The target is a RidA family protein from Pseudomonadota.

Target sequence: MTIERIRVKTRSSPVLRHNDTVYLTGQIGEGATVTEQTKSCLARIDALLAEVGTDKRHLLQATIWLADMGDYDAVNEVWDAWVPEGCAPVRSCGEVSVLDPNSRVEIIIIAAMPAA

Starting antibody Fv, with heavy (HC) and light (LC) chains each numbered sequentially: VH: DVQLQESGPSLVKPSQTLSLTCSVTGDSVSDGSWSWIRKFPGNRLEYMGYVNIAGKTFYNPSLKSRISITRDTSKNQYYLDLNSVTTEDTATYYCANLRRYYWGQGTLVTVSA VL: DIVLTQSPATLSVTPGNSVSLSCRASQSVRFALHWYQQKSHESPRLLIKYINKLESGIPSRFSGSGSGTDFTLSINSVETEDFGMYFCQQGEDKPFTFGGGTKLEIK

Backbone model:
């Protein structure tokens, strides 16, 4: 049983796998609207999960940080369409002041590897 | 500044297909979850279903396989088809986005011979 | 389906008095409970979302409270423009459902 760290940086690892569990560093997206930023963020999450051999059918936990809770409905419109039927993770969503001024949403994912 | 407008026939014969169009302005159909809701005589509201940002649908089980909701992003419209209607389908039909709380004005559809 | 039961079915009130409208859910809807007003020949208008978040442009005499399964819409000092139908709606579980409505009318 080992810890695999992908593209380790000084302060963080973008992706970490320990046994059957995958941890992603918080993801942000680009776009002029929170809808666009959320779509971009989830596309980046899809790419990172695919890189390590899993996908959004294997989500375990999602933490969503919003710069402003007024964006809750718009983020959920994108999120709810992205999550596969029956595969919703445990989820927490809250307001956080640590996002940079241009980022309105940050999503933190823990996922499982598919069964062998 | 977002407007939803229903259009379609006001009278449909039993056993036919009820077909309605919702025209959306001020927002993109590809950027939301778009619903149909109907209000029966006697003020009972029934949620019928949606088409979401990914183009996936949800249909109320009470309507089973009779309902179809589709969209055309190039026209910024979405549609309701309700098959095999009976007089019990007489209602005011609304298009809506329940995540952003937008509603159309509603269109009365009467099902009668 | 989550059933929303609204009471009373009709509420007669003299303008200037305060009223409370009840919505009770058959199972928890957590905080996904919204209130609409609908006048004759109009579409529903959102008053309050997520139990107690007053929608922009809605007078502050409207307020919401409750949790889980029991919810209340309060109108402090009813005005003549407030008469009409009031519906609660849950957004917690599909299919989304509406209450049967409360008619607010002049006494």
């Amino acid at each position: 049983m080992t810890i695999e760290r992908i593209r380790v940086k000084t302060r963080s690892s973008p992706v970490l796998r320990h046994n059957d569990t995958v941890y992603l560093t918080g993801q942000i997206g680009e776009g002029a609207t929170v809808t666009e930023q959320t779509k971009s963020c989830l596309a980046r999450i899809d790419a990172l999960l695919a890189e390590v051999g899993t996908d959004k059918r294997h989500l375990l936990q999602a933490t969503i940080w919003l710069a402003d809770m007024g964006d809750y409905d718009a983020v959920n419109e994108v999120w709810d369409a992205w999550v596969p039927e029956g595969c919703a993770p445990v989820r927490s969503c809250g307001e956080v002041s640590v996002l940079d001024p241009n980022s309105r949403v940050e999503i933190i994912i823990i996922a499982a590897m598919p069964a062998a | 500044d977002v407007q939803l407008q229903e259009s379609g026939p006001s009278l449909v014969k039993p056993s036919q297909t009820l077909s309605l169009t919702c025209s959306v302005t001020g927002d993109s159909v590809s950027d939301g979850s778009w619903s149909w809701i109907r209000k029966f005589p006697g003020n009972r509201l029934e949620y019928m279903g949606y088409v979401n940002i990914a183009g996936k649908t949800f249909y109320n089980p009470s309507l089973k396989s009779r309902i179809s909701i589709t969209r055309d992003t190039s026209k910024n419209q979405y549609y309701l088809d309700l098959n095999s209607v009976t007089t019990e389908d007489t209602a005011t039909y609304y298009c809506a986005n329940l995540r952003r709380y937008y509603w159309g004005q509603g269109t009365l559809v009467t099902v009668s011979a | 389906d989550i059933v929303l039961t609204q009471s009373p079915a009709t509420l007669s009130v003299t303008p200037g008095n305060s009223v409370s409208l009840s919505c009770r859910a058959s199972q928890s809807v957590r905080f996904a409970l919204h209130w609409y007003q609908q006048k004759s020949h109009e579409s529903p208008r959102l008053l309050i979302k997520y139990i107690n978040k007053l929608e922009s442009g809605i007078p502050s005499r409207f307020s919401g409270s409750g949790s889980g399964t029991d919810f209340t819409l309060s109108i402090n000092s009813v005005e003549t423009e407030d008469f009409g139908m009031y519906f609660c709606q849950q957004g917690e579980d599909k299919p989304f459902t509406f209450g049967g409505g409360t008619k607010l009318e002049i006494k």

All structures and binding effects here are computed rather than measured, so they may be mistaken.

## Variant 1: HC 33

Problem: What does asparagine in place of HC Ser33, in CDR-H1, do?

Solution: Predicted affinity is far lower. Serine rests against target Glu77 and hydrogen-bonds to it through the backbone. The variant has no reliable pose to explain the loss.

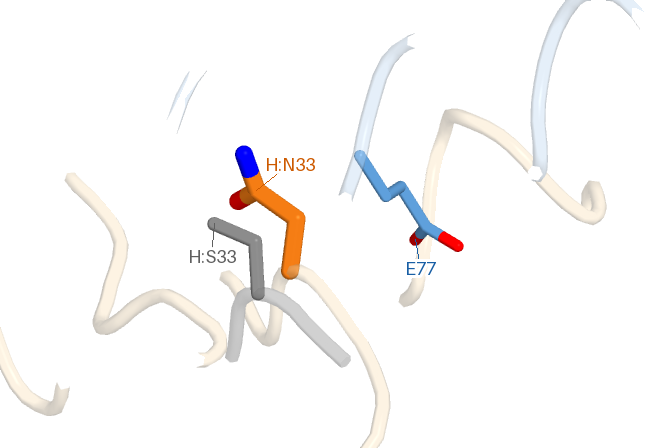
Asparagine in place of HC Ser33 beside target Glu77, with the old side chain gray, the new orange and the target blue. These views use one predicted model apiece and draw its polar contacts as dashes; the text goes by what most predictions agree on, which may be fewer bonds.

## Variant 2: HC 54 and 100

Problem: What about methionine in place of HC Ala54 and asparagine in place of HC Arg100?

Solution: The pair is strongly disfavored by the calculation. Alanine touches target Ala81, while arginine hydrogen-bonds to Thr35 and forms a salt bridge with Glu77. Losing that charge may matter, but neither substitution is tested alone.

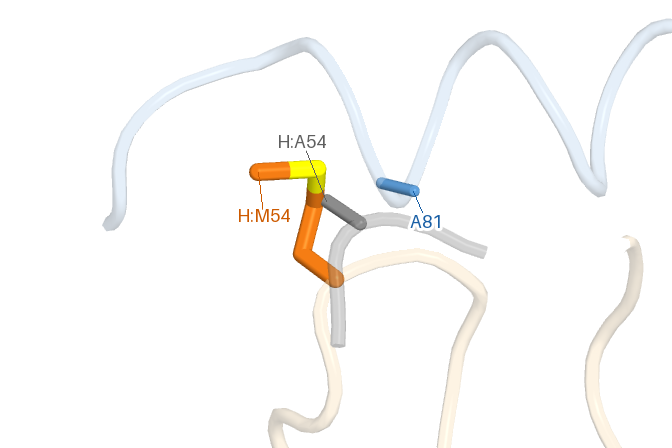
Methionine in place of HC Ala54, near target Ala81.

## Variant 3: HC 33 and LC 50

Problem: How do lysine in place of HC Ser33 and histidine in place of LC Tyr50 fare?

Solution: They are expected to hurt badly. The CDR-L2 tyrosine lies against target Tyr72 and Asp73, hydrogen-bonding to the latter. Histidine may fall short and lysine may crowd target Glu77, though the pose is uncertain.

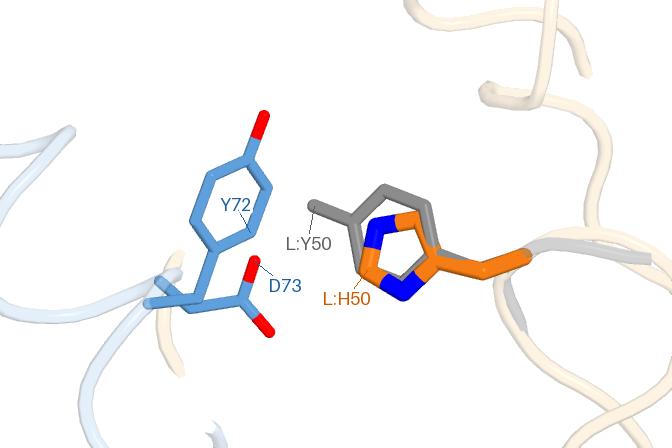
Histidine in place of LC Tyr50, overlaid on the parent's pose by target Tyr72 and Asp73.

## Variant 4: HC 101

Problem: Does phenylalanine in place of HC Tyr101, in CDR-H3, matter?

Solution: It gives a much poorer predicted binder. Tyrosine touches and hydrogen-bonds to target Asp73. Removing only its hydroxyl leaves no convincing pose, suggesting that this bond is an anchor.

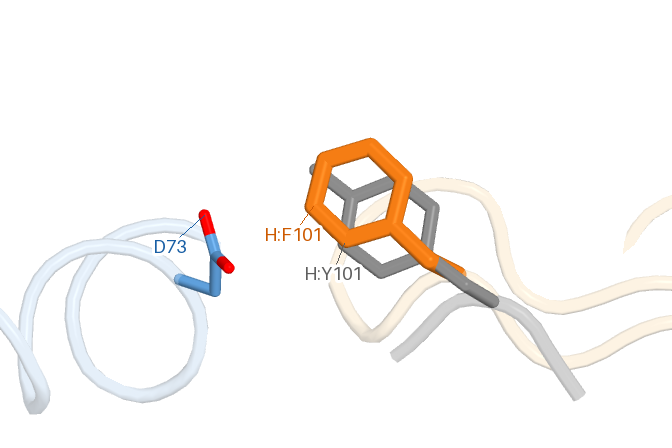
Phenylalanine in place of HC Tyr101, beside target Asp73.

## Variant 5: HC 53 and LC 50

Problem: What follows from tyrosine in place of HC Ile53 and tryptophan in place of LC Tyr50?

Solution: Predicted affinity falls sharply. The CDR-H2 isoleucine fits against target Glu77 and Val78, and tryptophan lacks the hydroxyl suited to target Asp73. Either larger residue might crowd the site, but no dependable pose emerges.

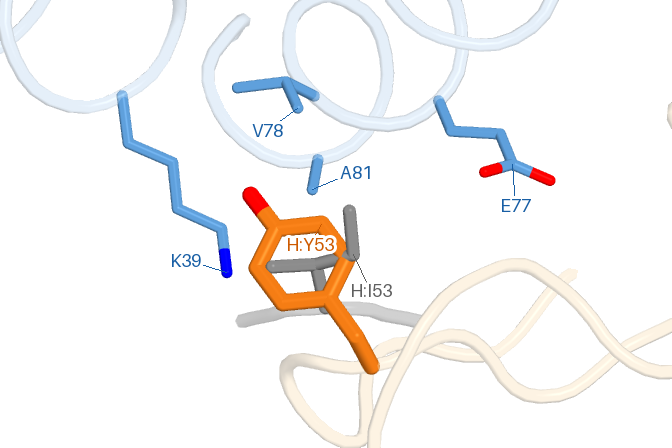
Tyrosine in place of HC Ile53, among target Lys39, Glu77, Val78 and Ala81.

## Variant 6: HC 99

Problem: How does tyrosine in place of HC Arg99, in CDR-H3, compare?

Solution: It is predicted to boost binding, and this variant becomes the parent. Arginine touches target Glu77 and pairs with Asp80. Tyrosine hydrogen-bonds to Asp80 and spreads across Asp73, Asn76 and Glu77, which plausibly outweighs the lost charge.

Elsewhere, target Asp73 trades its salt bridge with LC Lys49 for a hydrogen bond with LC His34, and the LC gains contact with target Met69 and Gly70.

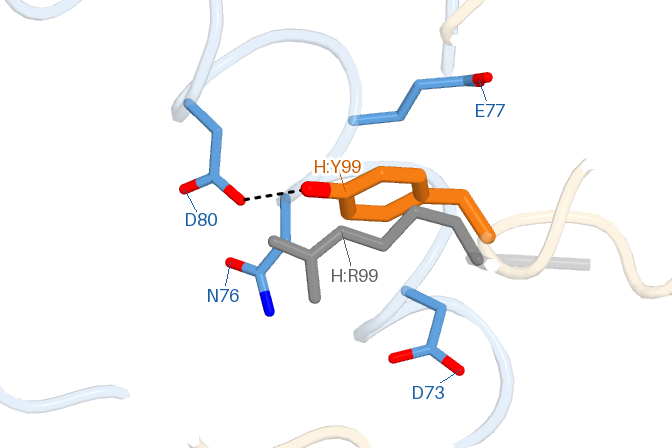
Tyrosine in place of HC Arg99, with target Asp73, Asn76, Glu77 and Asp80.

## Variant 7: HC 99 and 101

Problem: What happens with histidine in place of HC Tyr99 and arginine in place of HC Tyr101?

Solution: The calculation heavily disfavors them. The tyrosines that hydrogen-bond to target Asp80 and Asp73 are both gone, and docking is uncertain. Positive charge alone apparently cannot compensate, even on this acidic surface.

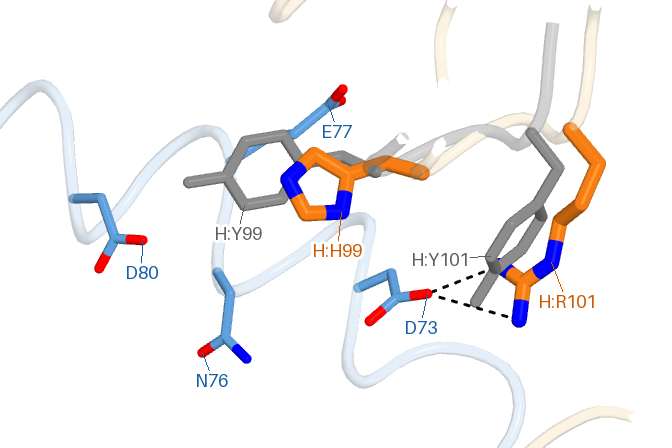
Histidine at HC 99 and arginine at HC 101, with target Asp73, Asn76, Glu77 and Asp80.

## Variant 8: HC 53 and 99

Problem: And phenylalanine in place of HC Ile53, with arginine in place of HC Tyr99?

Solution: Predicted affinity is much lower. Restoring arginine presumably surrenders tyrosine's broad contact, while phenylalanine may fit poorly against target Glu77 and Val78. No trustworthy pose confirms either idea.

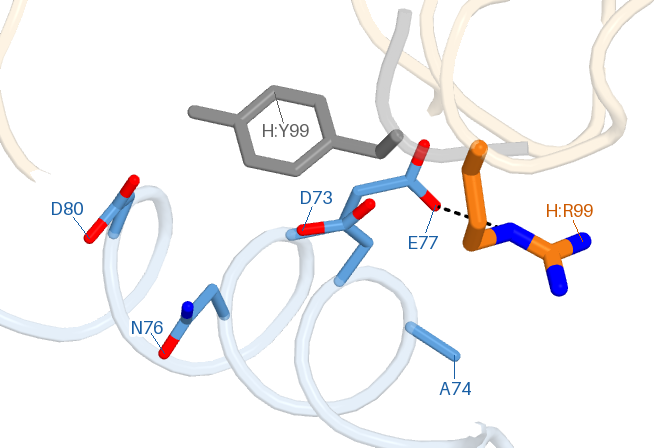
Arginine in place of HC Tyr99, near target Asp73, Asn76, Glu77 and Asp80.

## Variant 9: HC 53 and 99 again

Problem: What about valine in place of HC Ile53 and phenylalanine in place of HC Tyr99?

Solution: Together they are predicted to diminish binding greatly. Valine touches target Ala81 instead of Glu77 and Val78. Phenylalanine preserves the ring's packing but cannot hydrogen-bond to target Asp80. Both losses may contribute.

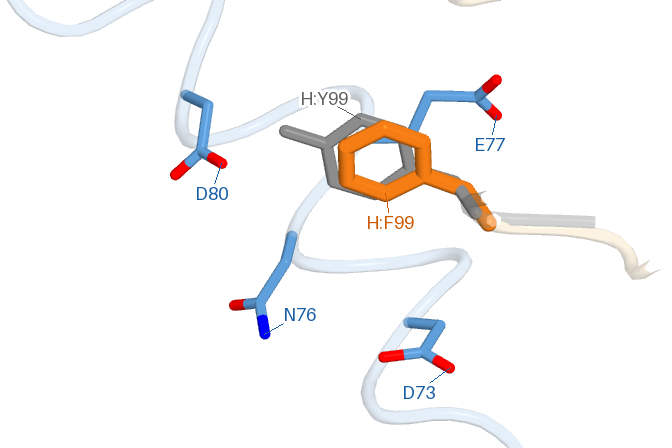
Phenylalanine in place of HC Tyr99, with target Asp73, Asn76, Glu77 and Asp80.

## Variant 10: HC 53

Problem: How does leucine in place of HC Ile53 fare?

Solution: Predicted affinity is about the same, so the parent stays. Leucine keeps contact with target Glu77 and exchanges Val78 for Ala81, apparently an even trade for an equally large hydrophobic residue.

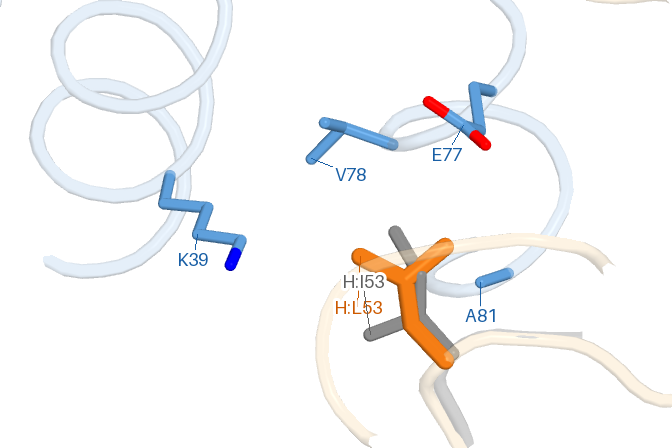
Leucine in place of HC Ile53, among target Lys39, Glu77, Val78 and Ala81.

## Variant 11: HC 52 and 100

Problem: What do glutamine in place of HC Asn52 and leucine in place of HC Arg100 do?

Solution: They are expected to hurt. Asparagine sits against target Ala81, whereas glutamine only grazes Asp80 and Ala81. Leucine forfeits the salt bridge to target Glu77. The pose shifts, and HC Asn97 also loses its hydrogen bond to that glutamate.

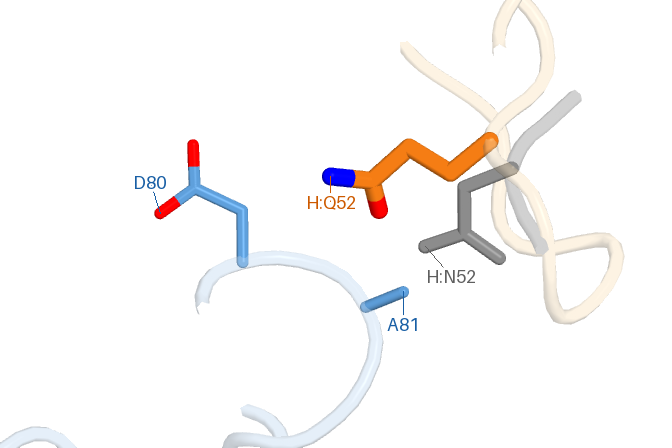
Glutamine in place of HC Asn52, near target Asp80 and Ala81.

## Variant 12: HC 97 and 98

Problem: What comes of serine in place of HC Asn97 and tyrosine in place of HC Leu98?

Solution: This is a poorer predicted binder. Asparagine hydrogen-bonds to target Glu77 and leucine brushes Asp73, but neither CDR-H3 replacement makes lasting contact. Serine is probably too short to reach.

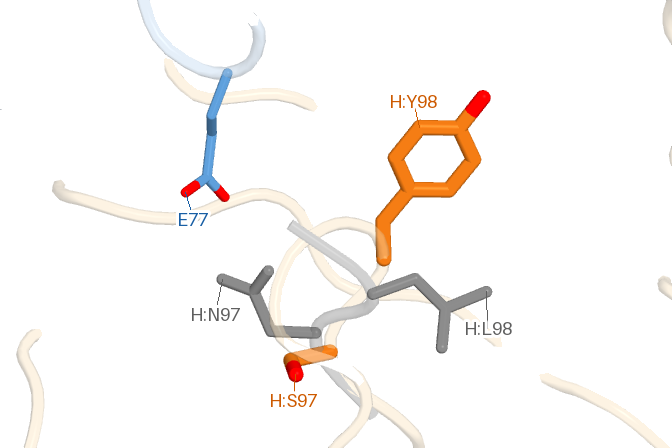
Serine at HC 97 and tyrosine at HC 98, with target Glu77.

## Variant 13: HC 53 again

Problem: What does valine in place of HC Ile53 do alone?

Solution: Predicted affinity is lower. The shorter side chain again gives up target Glu77 and Val78 for Ala81. The drop is milder than in variant 9, suggesting that the HC Tyr99 hydroxyl also matters.

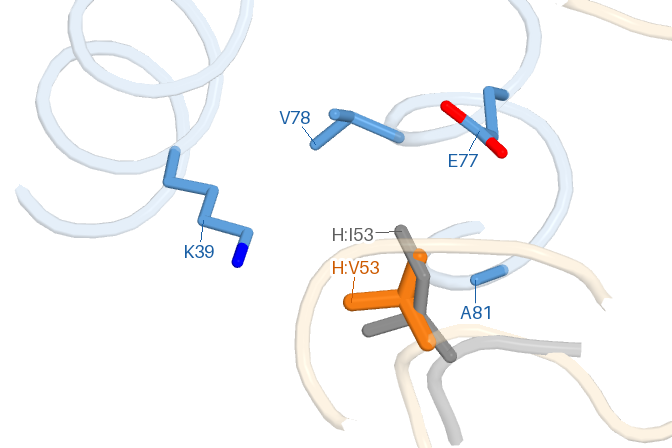
Valine in place of HC Ile53, among target Lys39, Glu77, Val78 and Ala81.

## Variant 14: HC 32 and 33

Problem: How do leucine in place of HC Gly32 and asparagine in place of HC Ser33 compare?

Solution: The pair is favored by the calculation and carried forward. Leucine leans on target Glu77, which glycine hardly reaches. Asparagine keeps serine's contacts and adds a hydrogen bond to that glutamate's backbone, while HC Tyr99 shifts its packing from target Asp73 to Asp80. Given variant 1, asparagine's value seems to depend on its surroundings.

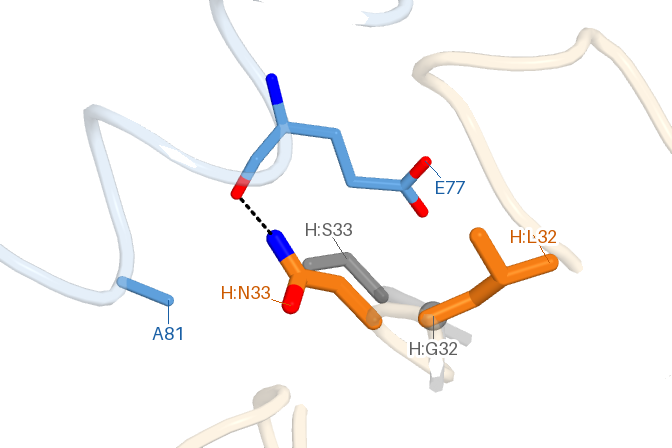
Leucine at HC 32 and asparagine at HC 33, with target Glu77 and Ala81.

## Variant 15: LC 50

Problem: What is the effect of aspartate in place of LC Tyr50?

Solution: It is predicted to diminish binding. Tyrosine's packing and hydrogen bond give way to a negative charge beside target Asp73. That loss and the likely repulsion appear to outweigh new LC contacts with target Met69, Gly70 and Asp73.

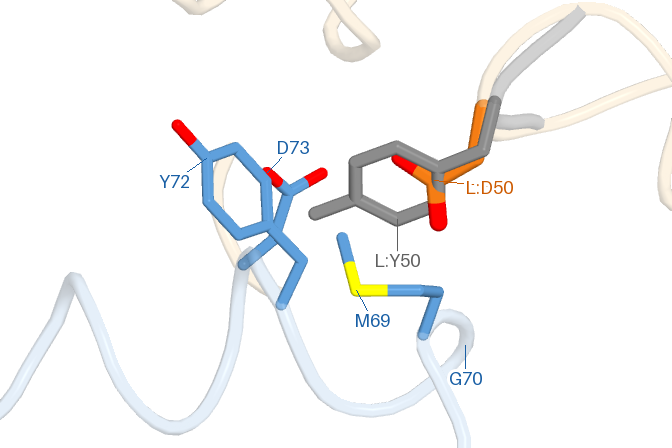
Aspartate in place of LC Tyr50, with the parent overlaid on the new pose by target Met69, Gly70, Tyr72 and Asp73.

## Variant 16: HC 30 and 32

Problem: What about lysine in place of HC Ser30 and glycine in place of HC Leu32?

Solution: Predicted affinity is higher, making this the parent. The contacts do not explain why: lysine replaces an unengaged serine and approaches the like-charged target Lys39, while glycine gives up packing against target Glu77. Evidently HC Asn33 does not need the leucine here.

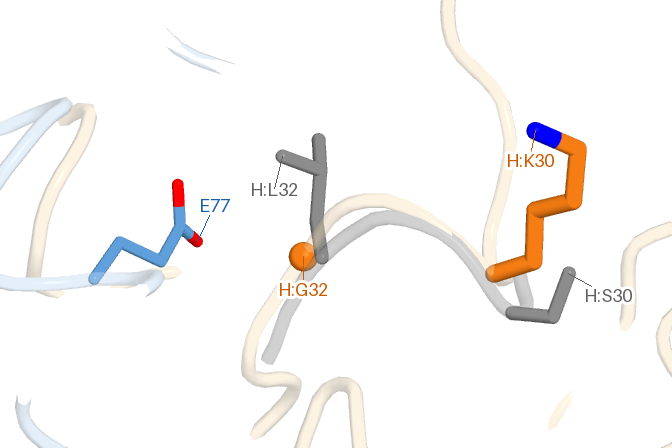
Lysine at HC 30 and glycine at HC 32, with target Glu77.

## Variant 17: LC 32

Problem: What does leucine in place of LC Ala32, in CDR-L1, do?

Solution: Predicted binding is essentially unchanged, and alanine stays. Neither residue touches the target consistently, so the extra bulk probably goes unused.

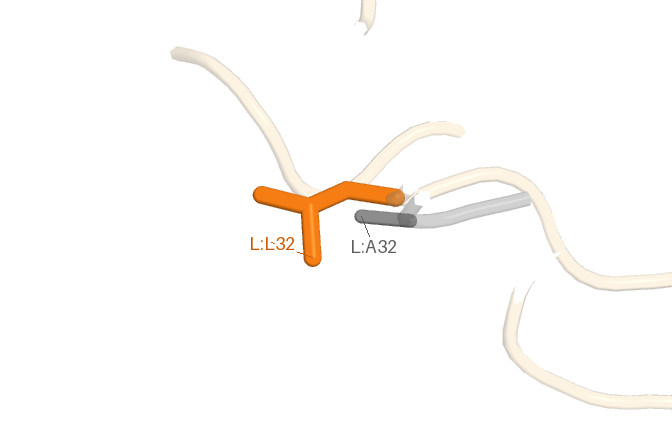
Leucine in place of LC Ala32, with no target residue close enough to draw.

## What the target wants

The best design is variant 16, a far better predicted binder than the start, carrying HC Lys30, Asn33 and Tyr99.

Final sequence: VH: DVQLQESGPSLVKPSQTLSLTCSVTGDSVKDGNWSWIRKFPGNRLEYMGYVNIAGKTFYNPSLKSRISITRDTSKNQYYLDLNSVTTEDTATYYCANLYRYYWGQGTLVTVSA VL: DIVLTQSPATLSVTPGNSVSLSCRASQSVRFALHWYQQKSHESPRLLIKYINKLESGIPSRFSGSGSGTDFTLSINSVETEDFGMYFCQQGEDKPFTFGGGTKLEIK

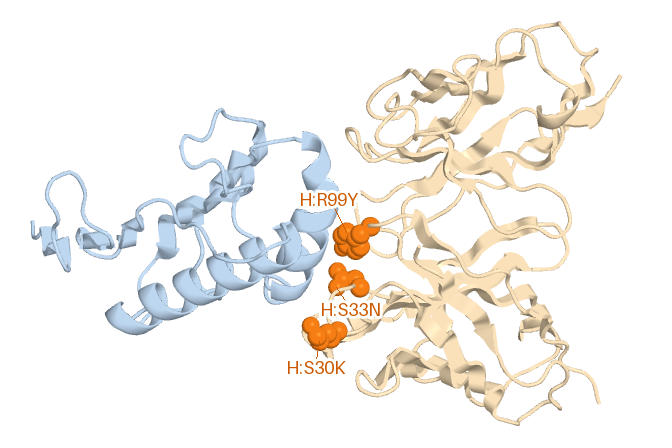
The final complex, with the target pale blue, the binder pale orange and side chains that differ from the start as orange spheres.

The predictions favor surrounding the target's acidic helical residues with hydrogen-bond donors and close packing. Tyrosine supplies both, at HC 99 for target Asp80 and at HC 101 and LC 50 for target Asp73. Target Glu77 is held by HC Asn33, Asn97 and Arg100, although asparagine at HC 33 is favored only alongside other substitutions. At HC 53, isoleucine or leucine suits best. Salt bridges from HC Asp31 to target Lys39 and from LC Lys49 to target Asp73 also feature, but are untested.

The calculations disfavor removing those tyrosine hydroxyls, shortening HC 53 to valine or placing an acid beside target Asp73. Aromatics at HC 53 and replacements for HC Asn97 or Arg100 also look risky, though that evidence comes only from paired substitutions.